Q: The target is a PAS fold-4 domain-containing protein from Rhodospirillales, possibly just one domain of it: MQFFWKVPVNRFRPRHDAGPSRPTIAVTLAESEATEACRRLLAHIRTLSPGGPARKDRIRPYELPGDLLPHICLLDVLPGDRYRFRLFGTALVDAYGGDATGRMLSEIETGESLEHAHDVCRQVVVSRQPVLTRISFETGLGPIVYDRVVLPLVDAEGEVHWLMALIRIIEGAERHSLLAGLGERLLAVG

The starting design is a 66-residue minibinder: GKLTITSPTDYDDPDIYEAFREAAELVPNTDEDFELTFEDDDTEEEVLEKLREAYVQAFEIIWNRD

Predicted starting complex, target first:
Amino acid sequence: MQFFWKVPVNRFRPRHDAGPSRPTIAVTLAESEATEACRRLLAHIRTLSPGGPARKDRIRPYELPGDLLPHICLLDVLPGDRYRFRLFGTALVDAYGGDATGRMLSEIETGESLEHAHDVCRQVVVSRQPVLTRISFETGLGPIVYDRVVLPLVDAEGEVHWLMALIRIIEGAERHSLLAGLGERLLAVG
Amino acid sequence: GKLTITSPTDYDDPDIYEAFREAAELVPNTDEDFELTFEDDDTEEEVLEKLREAYVQAFEIIWNRD
């Protein structure tokens, strides 16, 4: 018997608070303070490009730590300080309730969260250095805490054209789903 | 693009059918179509490895897109 899948509906339905500005705490981290997932990604990237931004064309996804892939985004850096998701990790699709691939950062974030995310992206482009952030906020199910690393990727001419981001929730409620559980099992070191 | 799963086994058990449908959603969307074939004697580990291979291939296609 064959299963035939139609193209999945790619939609993004963010769960933003409808009330007053959500209190989000964002703290820049030293690398030693970040969760192991962020440190492992940075360590791998440094092996490819010690002393500067890695070239995007030298990154081979099958050589990345496999358990990180569902948590990775790739963003295009566009003229006018704009950012567009080229790749949106499937664990992030599950966590946000939608696939942001092809959408602008400004389409999926609003308010203070957008200003912060945008500022981090700009900082990474200008400094050519990674930025690690611990982000926490309250929900009706308790606090959520996640670590986010954003790092620059360059073309052959050395221009920053992409940003690579990794997001790992380290405390709080996650949606339990077969998709999230399979992603962790599927890509864990075997 | 779409991921097509081919299995020689009829799925009367809705939990098994839902598990395969959800596993296909792990694979990132690409412009290219993929086919996966699960054999009657595939173990759970073999099914997961096939899905892992499909996931990495799809990720690489999107990563390298111009």

Where do they meet?

A: Mostly along the binder's second helix. Its Y55 hydrogen-bonds to target T90, its F59 lies against target P61, L69, I72 and L87, and its W63 against target K56, I59, P61, L74, L153 and M164. The binder's first helix reaches target W5 and T90. All structures and effects here are computed predictions, assessed at the interface rather than measured.

Q: Call the best design so far the template. What does L to I at position 26, in the binder's first helix, do?

A: Predicted affinity rises, and this candidate becomes the template. L26 grazes target T90, L179, G183 and L186, whereas I26 grazes only T90. The binder adopts a different pose, so the gain may reflect overall placement more than local contact.

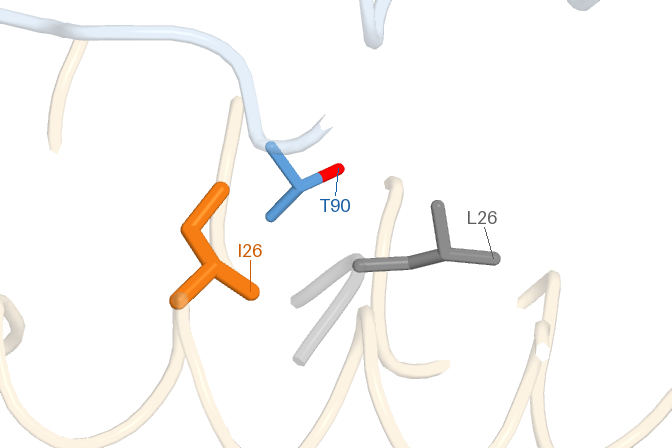
L to I at position 26 near target T90, with the old binder laid onto the new pose, the old side chain gray, the new orange and the target blue. In every panel, a dashed line is a polar contact in that particular model; the text counts only contacts that most of the models share.

Q: And E to K at position 22, in the same helix?

A: Predicted binding is essentially unchanged, so the template stays. The pose shifts, and lysine still rests against target T90 but lacks glutamate's hydrogen bond to it. That bond appears dispensable.

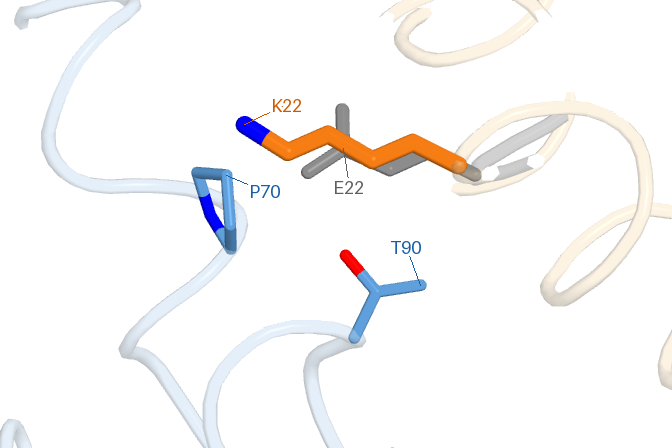
E to K at position 22, beside target P70 and T90.

Q: What about F to Y at position 20 with E to G at position 22?

A: The pair is predicted to be beneficial, and both carry forward. Neither ring at position 20 contacts the target steadily, while glycine gives up the hydrogen bond and only brushes target T90. The pose shifts, but the contacts do not explain the gain.

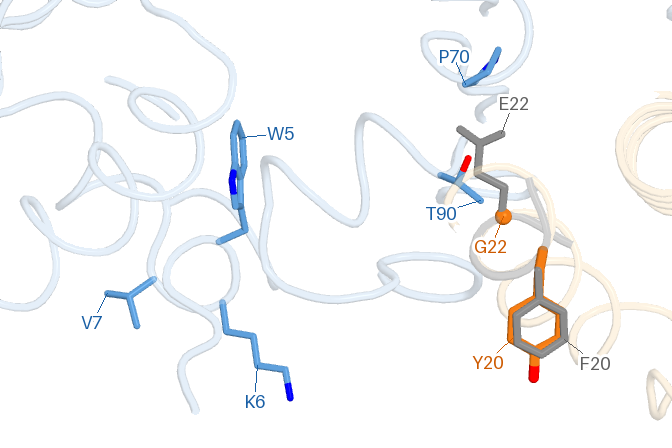
F to Y at position 20 and E to G at position 22, with target W5, K6, V7, P70 and T90.

Q: E to F at position 18, in the first helix, with Y to S at position 55?

A: Predicted affinity falls sharply, and the template stands. In the template, E18 sits near the like-charged target D94, while Y55 touches target L69 and hydrogen-bonds to T90, including its backbone. The candidate cannot be placed reliably. Serine is probably too short to replace tyrosine, though either substitution could contribute.

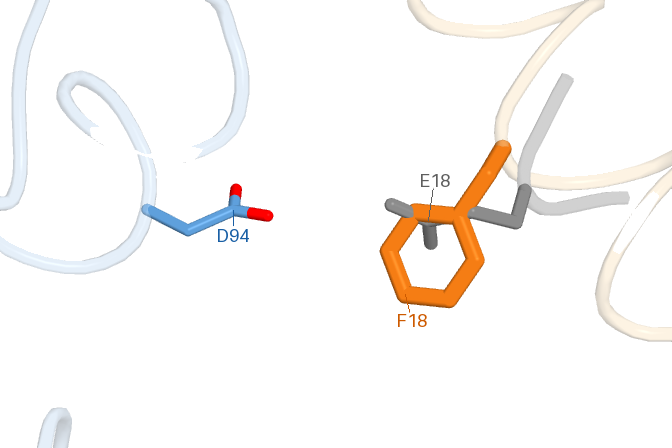
E to F at position 18 near target D94, with the candidate laid onto the earlier pose.

Q: E to T at position 18 with F to M at position 59?

A: Predicted binding is greatly reduced, so neither is kept. Threonine removes the charge near target D94 but makes no steady contact. M59 keeps target P61, L69 and L87 while losing I72. As the pose shifts, binder V56 leaves target L69, and binder W63 leaves L87 despite gaining a hydrogen bond to the target's K56 backbone. Looser packing along the helix may be the cost.

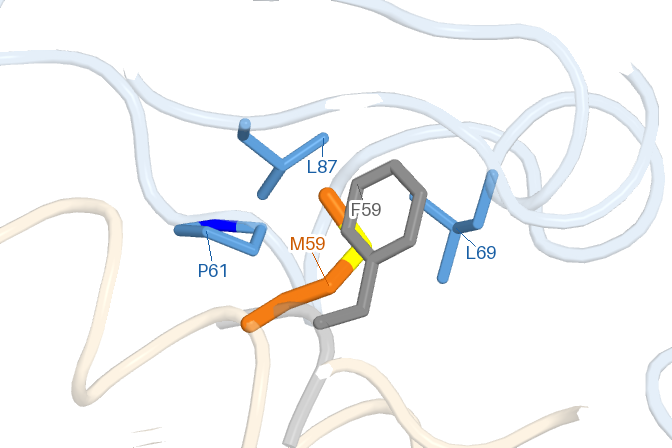
F to M at position 59 among target P61, L69 and L87, with the old binder laid onto the new pose.

Q: E to H at position 25, in the first helix, with F to I at position 59?

A: This is predicted to diminish binding, and is dropped. Histidine removes a negative charge near target D94 and meets V93, and binder I62 gains a backbone hydrogen bond to target R86. But the shorter, branched I59 misses target L69 and I72, binder Y55 loses a hydrogen bond to T90, and binder V56 leaves L69. Those losses plausibly outweigh the gains.

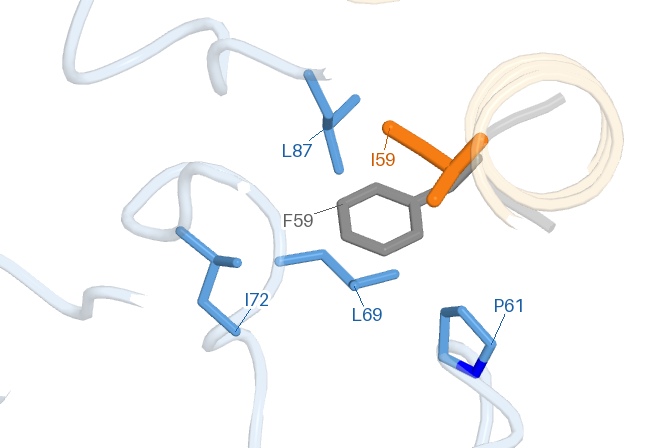
F to I at position 59, with target P61, L69, I72 and L87.

Q: F to M at position 59 with I to V at position 62, both in the second helix?

A: Predicted affinity falls steeply, leaving the template in place. I62 ordinarily lies against target R86 and L87, adjoining the patch that binder F59 covers. Trimming both side chains may leave too little hydrophobic contact, but no dependable pose emerges to confirm it.

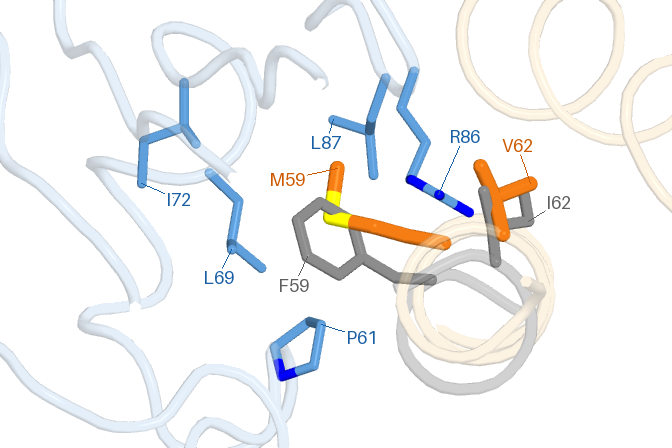
F to M at position 59 and I to V at position 62, with target P61, L69, I72, R86 and L87.

Q: What about F to W at position 59 alone?

A: It is predicted to be deleterious, so phenylalanine stays. Tryptophan keeps the same partners, adds target L64 and hydrogen-bonds to the L69 backbone. Elsewhere, binder Y17 gains target W5, while binder W63 loses target P61. The larger ring may disturb its neighbour's fit, so extra contacts need not help.

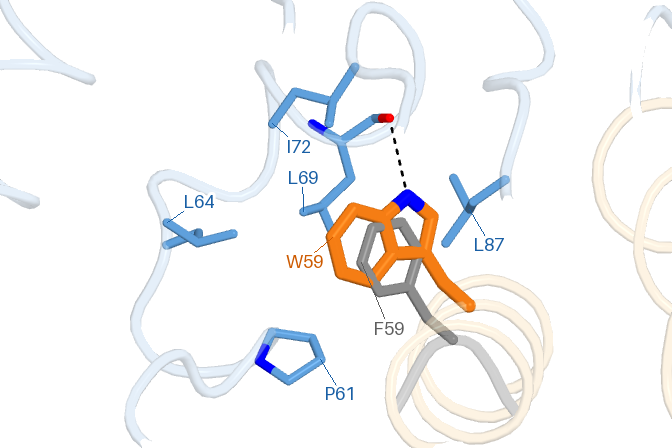
F to W at position 59, among target P61, L64, L69, I72 and L87.

Q: N to M at position 29, in the first helix, with Y to I at position 55?

A: Predicted binding is much reduced, and both are discarded. N29 hydrogen-bonds to target D99 and touches T101, while Y55 bonds to target T90. Neither nonpolar replacement can supply those side-chain bonds, which may be why the candidate has no trustworthy placement.

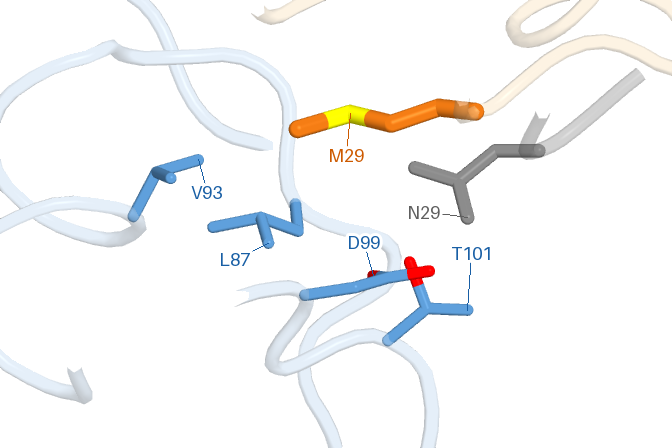
N to M at position 29, near target L87, V93, D99 and T101.

Q: Y to N at position 55 with W to L at position 63?

A: The combination is predicted to be strongly deleterious, and the template holds. Its pose is uncertain, but leucine probably cannot span the broad, largely hydrophobic surface under W63, and asparagine lacks tyrosine's reach toward target L69 and T90. Their separate effects are unknown.

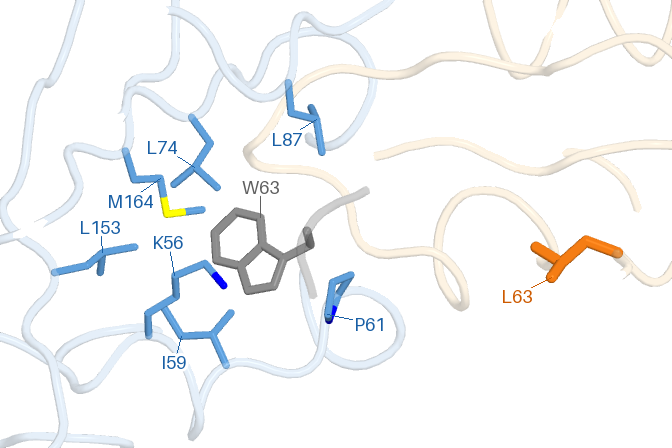
W to L at position 63 among target K56, I59, P61, L74, L87, L153 and M164, with the candidate laid onto the earlier pose.

Q: F to K at position 59 with R to A at position 65, in the binder's tail?

A: Predicted affinity falls a long way, and neither carries forward. No reliable pose is found. R65 bonds to target R86 through its own backbone, which alanine could also do, so the likelier problem is lysine's charge facing the hydrophobic patch under F59.

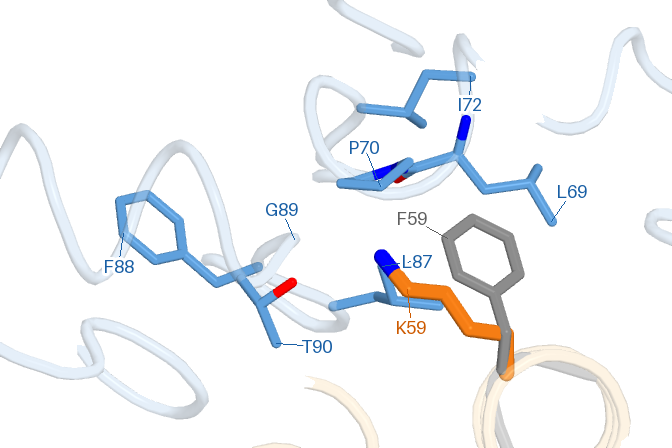
F to K at position 59 near target L69, I72 and L87, with the candidate laid onto the earlier pose.

Q: G to Q at position 22 with P to S at position 28?

A: Together they are predicted to boost binding, giving a new template. Q22 lightly touches target P70 as well as T90, while position 28 has no steady contact before or after. Binder E25 gains target T90 but nears the like-charged D99, and binder N29 and I62 lose packing on target T101 and R86, respectively. Replacing glycine and proline may steady the first helix; the contacts alone explain little.

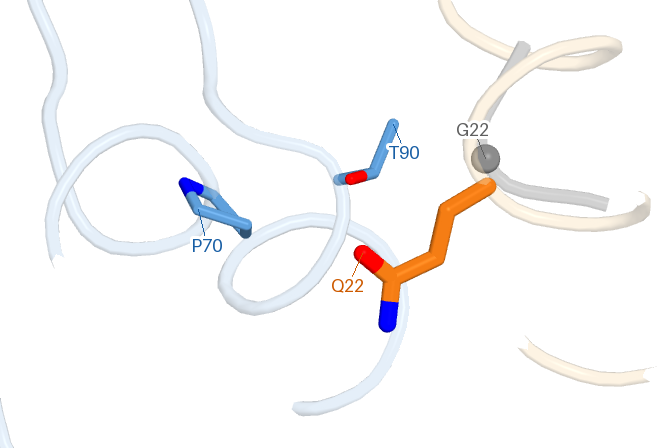
G to Q at position 22, beside target P70 and T90.

Q: E to I at position 25 with E to S at position 60, in the second helix?

A: Predicted binding is improved, and the template takes both. I25 keeps target T90, adds V93 and removes the charge near D99, which plausibly suits this partly hydrophobic, acidic surface. S60 touches target P61 and Y62, as glutamate does. In the shifted pose, binder N29 regains target T101 and binder V56 gains P61, although Y55 loses its bond to the target's T90 backbone and W63 leaves target L87.

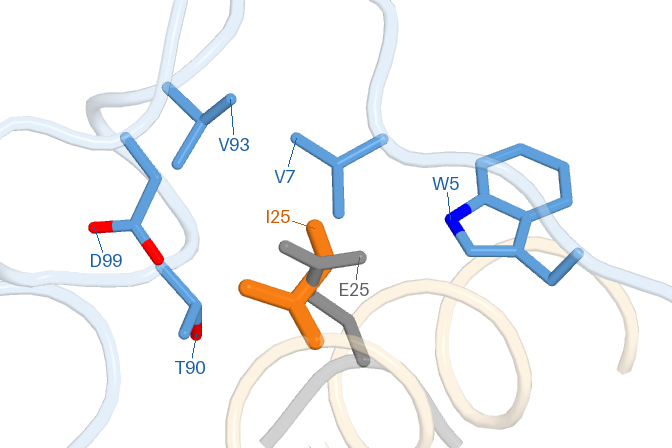
E to I at position 25, with target W5, V7, T90, V93 and D99.

Q: R to Y at position 21, in the first helix, with F to M at position 59?

A: The pair is predicted to be roughly neutral, so the template stays. Tyrosine trades a salt bridge with target D94 for a hydrogen bond and packing. This time M59 retains all of phenylalanine's partners, including target I72. Binder I26 gains target L87, while binder W63 loses L153. Methionine thus seems tolerable in some settings, perhaps when the whole patch stays covered.

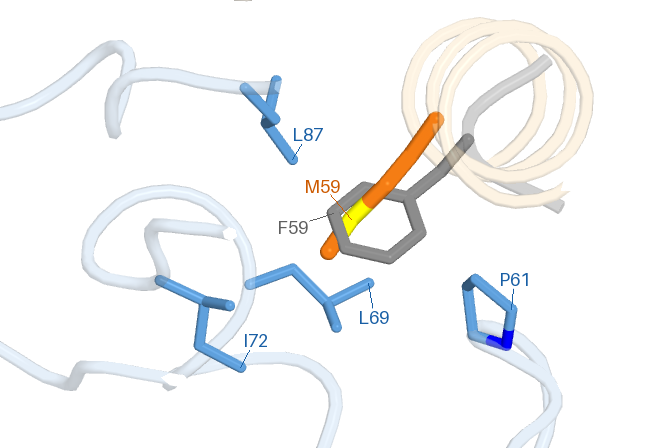
F to M at position 59, among target P61, L69, I72 and L87.

Q: I to R at position 25 with S to V at position 60?

A: Predicted affinity falls, and neither is adopted. R25 keeps target T90 and V93 and adds a salt bridge to D94, while V60 keeps target P61 and Y62. The pose shifts, but these contacts leave the decline unexplained.

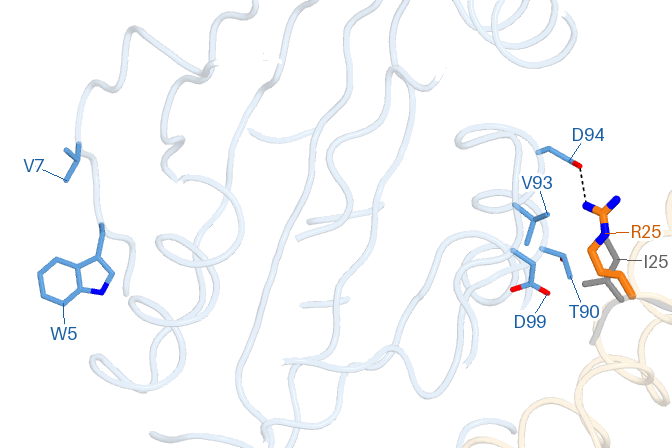
I to R at position 25, near target T90, V93, D94 and D99.

Q: Which design comes out best overall?

A: The current template, whose predicted binding is greatly improved over the start. It carries Y20, Q22, I25, I26, S28 and S60, and its interface is modelled with confidence: GKLTITSPTDYDDPDIYEAYRQAAIIVSNTDEDFELTFEDDDTEEEVLEKLREAYVQAFSIIWNRD

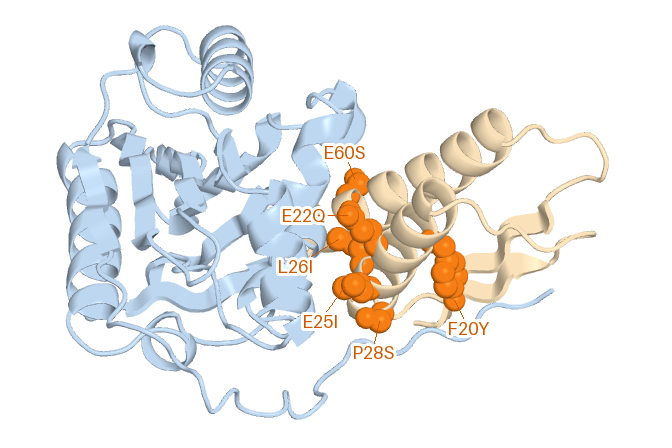
The final complex, with the target pale blue, the binder pale orange and side chains that differ from the start as orange spheres.

Q: So what does this target want from a binder?

A: The predictions favor an aromatic face on the second helix: Y55 bonding to target T90, F59 covering target P61, L69, I72 and L87, and W63 spanning the surface around target L74, L153 and M164. On the first helix, they favor isoleucines at 25 and 26 against target T90, flanked by polar partners: R21 for target D94, Q22 for T90 and N29 for D99. Most of this evidence comes from paired substitutions, so individual credit is tentative.

They disfavor candidates that shrink binder positions 55 or 63, or put a charged, branched or oversized side chain at 59, where methionine depends on context. An added hydrogen bond or salt bridge does not by itself promise better predicted binding.